Biochemist: The target is a DUF262 domain-containing protein from Photobacterium damselae.

Target sequence: MKKKYDIPVKITEDFKPEESFEDYMKRWPQDLVFPECVIRHWIYEVQFVAEALRQRTDLSKWTFHKESFTKDQIKSIKHYDWHEAKMYEKALFWLKNGRHSAPPVMDFLIENGTFPVPIIVARNASSYSHPIFLYEERVSQKEVMIEPYHLIEGNKRWAILLALMETRPEKVKDKHDVWILSMD

Starting minibinder: DEEIEKLIKKLKKLLKKDKFDNNDVEKIIKAILKKIKKKYKDPKDVMIDYVMKVVDVAEDNSGNDIVKLVLKLAIKFGVITKDDLPKFYYFFS

Modelled complex:
Amino acid sequence: MKKKYDIPVKITEDFKPEESFEDYMKRWPQDLVFPECVIRHWIYEVQFVAEALRQRTDLSKWTFHKESFTKDQIKSIKHYDWHEAKMYEKALFWLKNGRHSAPPVMDFLIENGTFPVPIIVARNASSYSHPIFLYEERVSQKEVMIEPYHLIEGNKRWAILLALMETRPEKVKDKHDVWILSMD
Amino acid sequence: DEEIEKLIKKLKKLLKKDKFDNNDVEKIIKAILKKIKKKYKDPKDVMIDYVMKVVDVAEDNSGNDIVKLVLKLAIKFGVITKDDLPKFYYFFS
């Protein structure tokens, strides 16, 4: 029987935290030794992630380590087919048209050639389903993730960087920090 | 559906303006969600597909604040529940 942690973030009706990150960290479970970066930028800041993890995942087995990925390794990151073409096409659209709807992170990626916050990918991916994404008609919750690394978090950052590699390759750095999630 | 599609086009047009009143945006979103719920209450998957379309229009033309507004109102009107939010994960990731 998997342990359920009291990790849901207290949020307002407008999807804003009612508690500071500092207060949230004070109650973070002692036996979940996660990098503060992952807790802050994924679990605390992305709405509903903490609740989904609590309901669906045995977090006690999870570990994270940071690695430096080459451009080719970034290109080799996998995701579910139904998602891939849409995210990349949006990134190309944002870069070509320079819209006010573009994610604020795009300016950072253009100027710095890498992520402001590392993305998260899963290793050993074919042994597990995605921990957050809920089943749609086209993607079963039982569908396992794809080797060698499957994207867990950072879809916009990843898609924009891929689009930059194609459209402005001289602006993209050679190495990119990535969190590797191990669920075993 | 012609009525829902017409309202979605009206929302898209409003969001493309340099400056818009959030009350006007909220009013259109409410109208869309009420029609979705009334027409497609069963099966629920059709309601979720339409909410996804509205969220997509909001993301393409405005950004995260309007995406969050659509989802907040969709929960408030019972078109989706909080348990449906992971279906929208890629708009937040």

Structural biologist: All the structures and binding outcomes here are computed, not measured.

Biochemist: What does Y90F do, in the binder's helix 5?

Structural biologist: Predicted binding is about the same, so the starting design remains the parent. The tyrosine lies against target H83, F133 and N155, while phenylalanine meets target M87 and K90 instead. The hydroxyl seems dispensable, perhaps because the ring finds other partners.

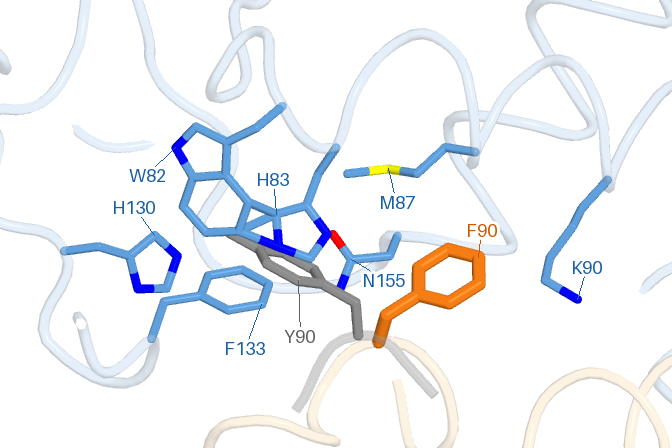
Y90F near target H83, M87, K90, F133 and N155, with the old side chain gray, the new one orange and target residues blue. These views use one predicted model apiece and draw its polar contacts as dashes; the description keeps to bonds found in a majority of the models.

Biochemist: And L85E, in the same helix?

Structural biologist: That is expected to hurt. Leucine nestles against target F15 and F48, but glutamate reaches only F48. The binder shifts, and its D60, L71 and K72 lose contacts with target S101, F15 and E13, respectively. A carboxylate is probably a poor partner for this greasy patch.

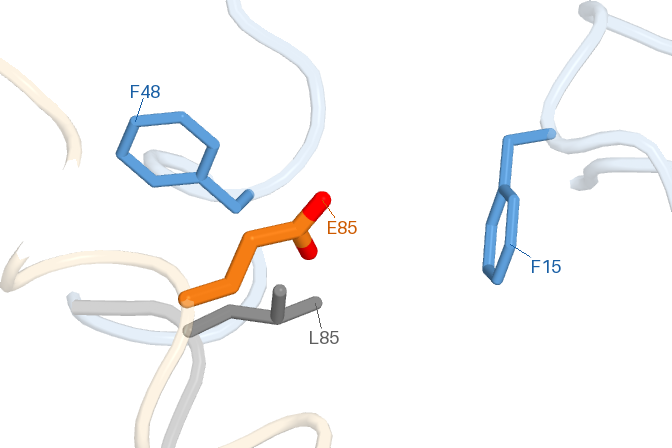
L85E with target F15 and F48.

Biochemist: What about S93H, at the binder's C-terminus?

Structural biologist: Computed binding goes down. Through its side chain and backbone, serine hydrogen-bonds to the target's G154 to K156 stretch. Histidine gives that up and rests against target V46. Binder Y89 also loses its hydrogen bond to the target I152 backbone, and the D60 and K72 contacts with target S101 and E13 go again. The ring may be too bulky to sit where serine does.

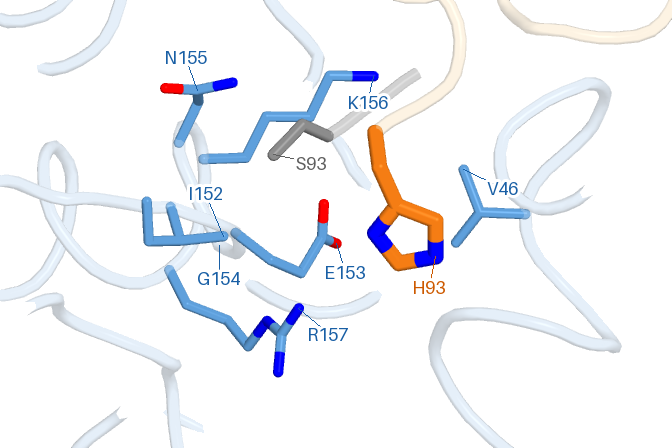
S93H with target V46 and the stretch from I152 to R157.

Biochemist: How does L71K fare, in helix 4?

Structural biologist: It is predicted to weaken binding sharply. Leucine touches target F15, and with lysine the complex has no reliable placement, so I can't describe new contacts. A plausible cause is a charge arriving where a nonpolar side chain covers an aromatic ring.

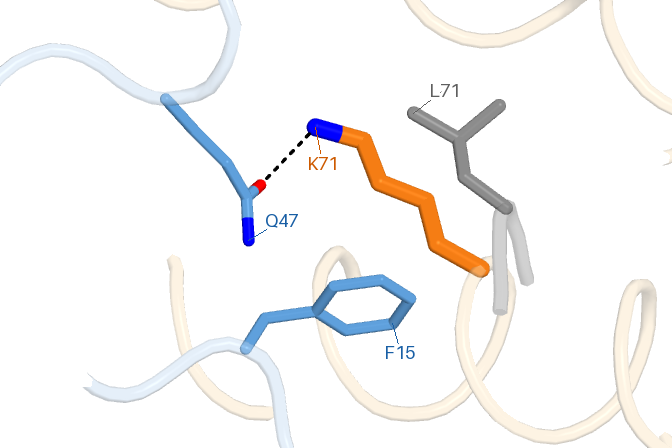
L71K with target F15 and Q47.

Biochemist: Suppose the mutant is I48W/L71Y/Y90T.

Structural biologist: It is expected to be a much weaker binder, again with an uncertain pose. In the parent, I48 in helix 3 has no consistent target contact, L71 meets target F15, and Y90 meets target H83, F133 and N155. Added bulk at 48 or 71, or the missing ring at 90, could each be responsible.

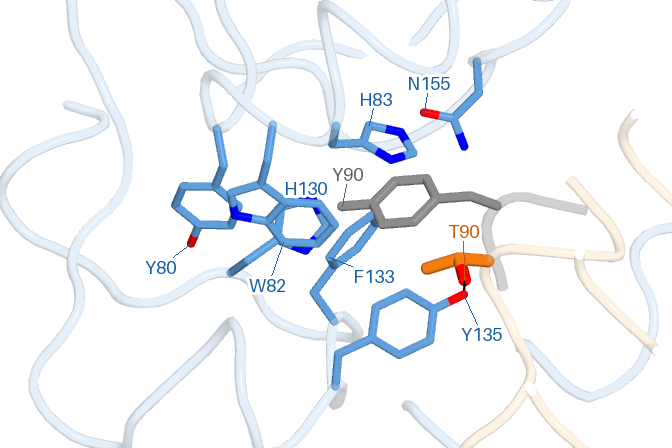
Y90T with target residues including H83, F133 and N155.

Biochemist: What happens with K68R, in helix 4?

Structural biologist: Computed binding holds level, and the parent stays. Lysine lies along target F15 and Q47, arginine along F15 only. Binder P86 picks up target E51, while binder Y89 loses its hydrogen bond to target W42. Either long, positive side chain appears to serve.

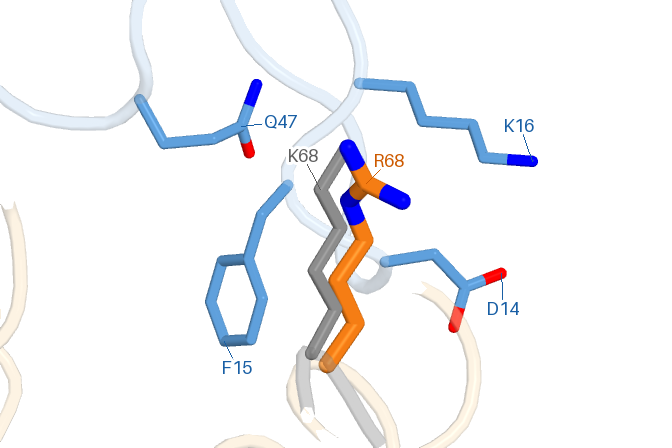
K68R with target D14, F15, K16 and Q47.

Biochemist: And D60N, in helix 3?

Structural biologist: It is expected neither to help nor to hurt, so it isn't kept. Aspartate forms a salt bridge with target K90 and a backbone hydrogen bond to target S101. Asparagine retains just a hydrogen bond to K90, which suggests a neutral polar partner is enough for that lysine.

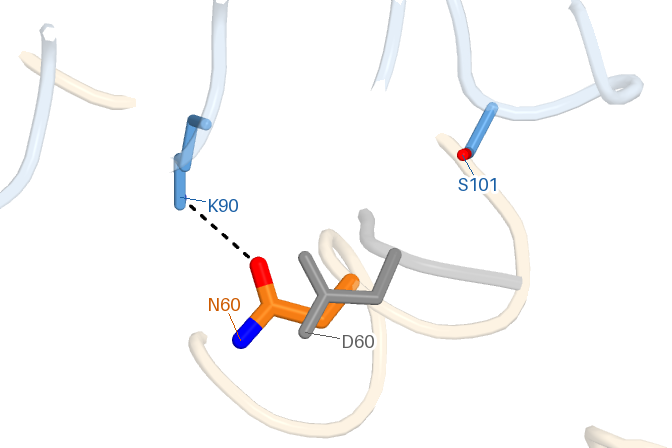
D60N with target K90 and S101.

Biochemist: How about D49A/K68L/L71Q?

Structural biologist: That combination is predicted to weaken binding. Position 49, in helix 3, makes no lasting target contact either way. Binder K68 and L71 both touch target F15, and neither replacement keeps a steady hold on the target. Binder Y90 gains a hydrogen bond to target K86, but D60 and K72 let go of target S101 and E13. Uncovering F15 may be the cost, though no mutation is isolated.

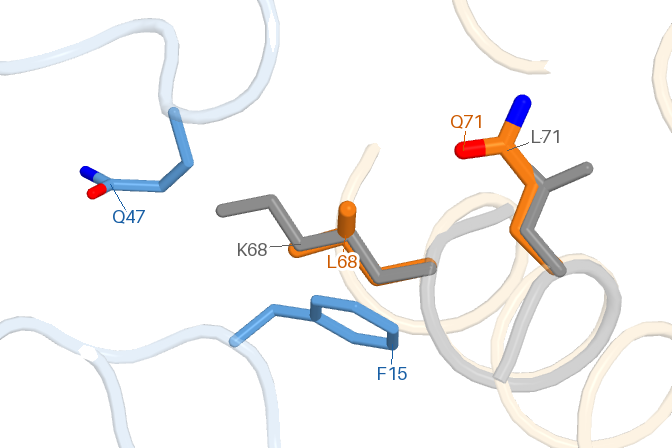
K68L and L71Q with target F15 and Q47.

Biochemist: What do the predictions say for N61S/G63L/Y89L?

Structural biologist: Computed binding drops steeply, and no trustworthy pose emerges. In the parent, N61 in helix 3 only grazes target H100 and S101, and G63 is a loop residue without a regular contact. Y89, in helix 5, fits against target V46, V49 and I132 and hydrogen-bonds to target W42 and the I152 backbone. A leucine side chain can't make such bonds, so I suspect Y89L, but replacing a loop glycine could also strain the binder.

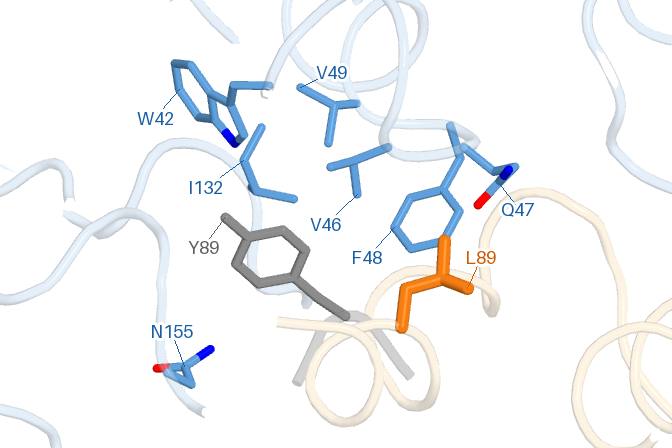
Y89L, overlaid on the parent's pose, with target residues including W42, V46, V49 and I132.

Biochemist: And M52L/L85F/K87R?

Structural biologist: It is expected to hurt badly, and the binder can't be placed with confidence. The parent's M52, in helix 3, has no stable target contact, and its K87, in helix 5, just brushes target L134 and E136. Only L85 is well engaged, against target F15 and F48. Phenylalanine might crowd that site, though the other mutations could contribute.

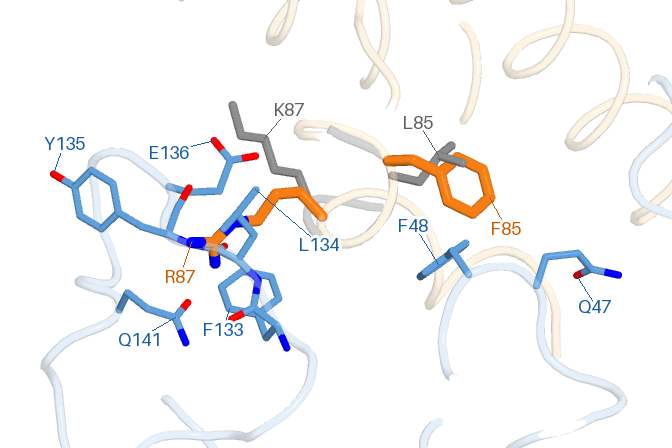
K87R and L85F, overlaid on the parent's pose, with target residues including F48, L134 and E136.

Biochemist: What of N61Y/L85N/F88Y?

Structural biologist: This mutant is expected to be a far weaker binder, with no dependable pose. Binder N61 and F88 make only glancing contacts in the parent, the latter with target F48. Asparagine at 85 would offer a polar amide to target F15 and F48, echoing the glutamate, but either new tyrosine may matter too.

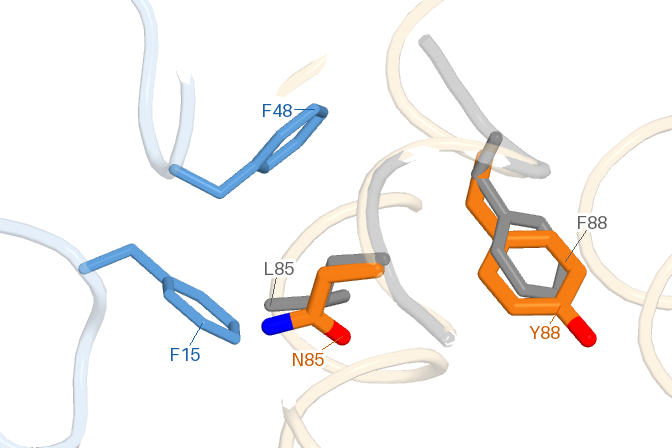
L85N and F88Y, overlaid on the parent's pose, with target F15 and F48.

Biochemist: What does L85Y do alone?

Structural biologist: It is predicted to weaken binding greatly. Leucine's fit against target F15 and F48 gives way to an unresolved pose. Every mutant with a charged, polar or aromatic residue at 85 falls below the parent, so I infer that both leucine's size and its nonpolar character matter.

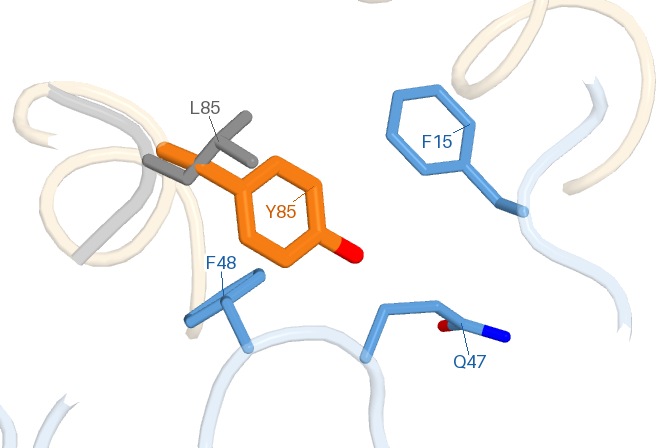
L85Y, overlaid on the parent's pose, with target F15, Q47 and F48.

Biochemist: And M52L by itself?

Structural biologist: Computed binding is essentially unchanged, and the starting design is still the parent. Methionine has no steady partner on the target, and leucine merely skims target R138. That points to L85F, K87R or the combination as the trouble in the earlier triple mutant.

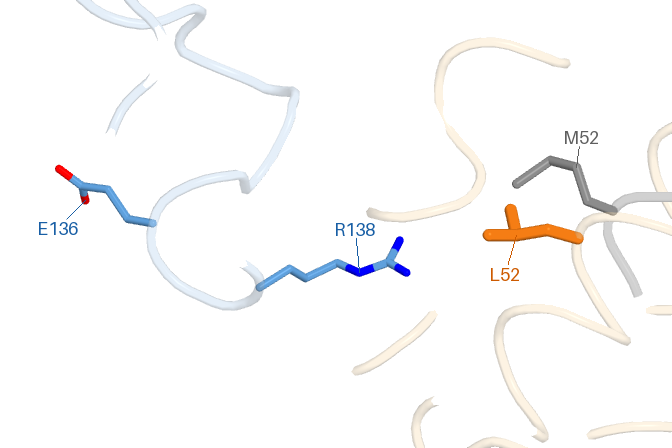
M52L with target E136 and R138.

Biochemist: How does E59F fare, in helix 3?

Structural biologist: It is expected to help, and this mutant becomes the parent. Glutamate forms salt bridges with target K90 and K156. Phenylalanine lies against those same lysines and adds target M87. Lysine has a long hydrocarbon stem, and exposed salt bridges often contribute little, so covering those stems and the methionine is probably worth more than pairing the charges.

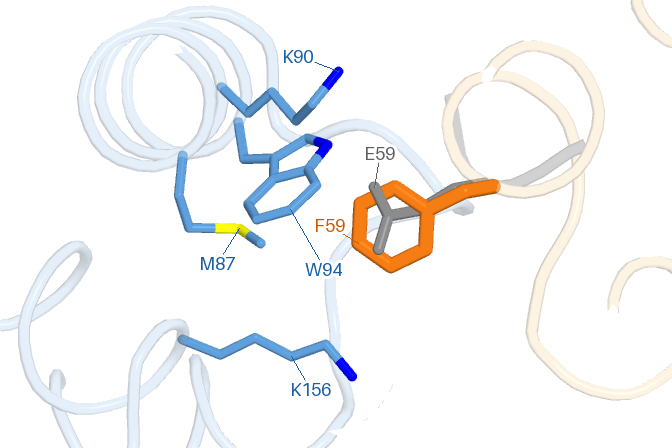
E59F with target M87, K90, W94 and K156.

Biochemist: What if that position then changes by F59L?

Structural biologist: Computed binding goes down, so F59 stays. Leucine touches the same target M87, K90 and K156. Elsewhere, binder N64 gains a hydrogen bond to target K156, and binder F92 loses contact with target Q47. The contacts don't readily explain the drop. A broad ring may cover the patch better, or interact favorably with the lysines' positive charges.

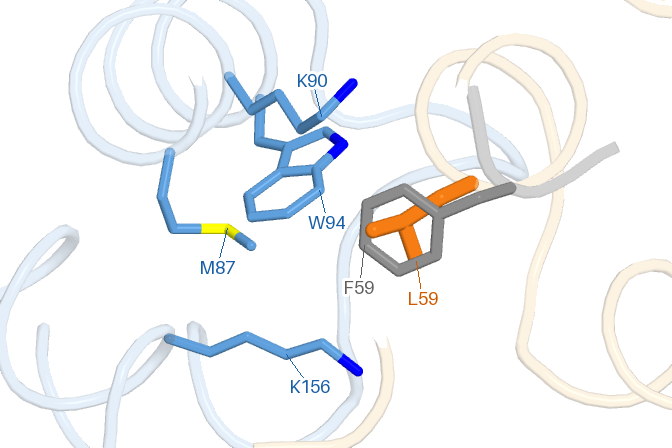
F59L with target M87, K90, W94 and K156.

Biochemist: And D56W/D84Y/K87R on the E59F parent?

Structural biologist: It is predicted to strengthen binding, and all three mutations are carried forward. In helix 3, D56 by now scarcely reaches target K86, whereas tryptophan lies across target A85, M87 and K90. In helix 5, D84 has no steady contact, but tyrosine meets target L134. K87 only grazes target R138, while arginine rests against target W82 and I132 and hydrogen-bonds to the I132 backbone.

The binder also shifts. Its M52, D60 and P86 gain nonpolar contact with target A85, K90 and F48, respectively, while its L71 leaves target F15 and F48, and its Y89 loses the bond to target W42. Larger side chains at underused positions probably bury more surface, but none can take individual credit. K87R also appears in a mutant with much weaker predicted binding, so its company matters.

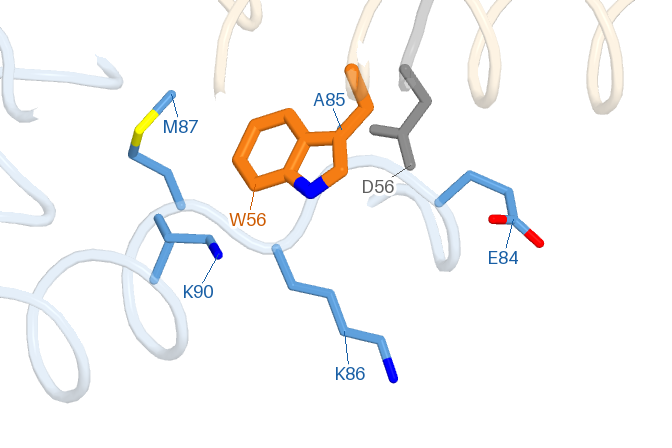
D56W with target E84, A85, K86, M87 and K90.

Biochemist: Which design comes out best overall?

Structural biologist: The one carrying D56W/E59F/D84Y/K87R. It is expected to be a much stronger binder than the starting design, and its modelled interface is confident.

Final sequence: DEEIEKLIKKLKKLLKKDKFDNNDVEKIIKAILKKIKKKYKDPKDVMIDYVMKVVWVAFDNSGNDIVKLVLKLAIKFGVITKDYLPRFYYFFS

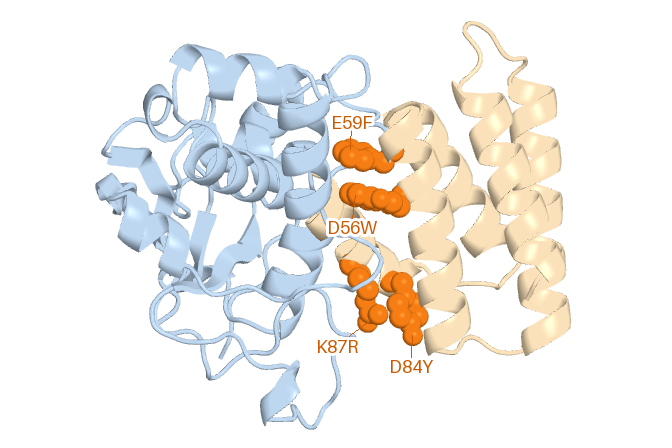
The whole final complex, with the target pale blue, the binder pale orange and side chains that differ from the start as orange spheres.

Biochemist: So what does this target want from a binder?

Structural biologist: The predictions favor broad nonpolar coverage. On the binder's helix 3, they prefer an aromatic ring at 59, against target M87, W94 and K156, over glutamate or leucine. They also favor W56 beside it, as a set with Y84 and R87, which reach the target's I132 to L134 loop and W82.

On helix 5, they favor leucine at 85 for target F15 and F48. Binder P86 and the aromatic run from Y89 to F92 extend that surface, with phenylalanine also tolerated at 90 in the starting design. Polar contacts complete the final model: binder D49 with target W82 and H83, and salt bridges from binder D60, D65 and K72 to target K90, K16 and D14, respectively.

The predictions argue against charged, polar or bulkier residues at binder 85. They also disfavor lysine at 71 and histidine at 93, although both results come from the starting design, and neither position is a main contact in the final one. Mutants that remove the ring at 89 or 90 fare poorly too, but only alongside other mutations, so that warning is less certain.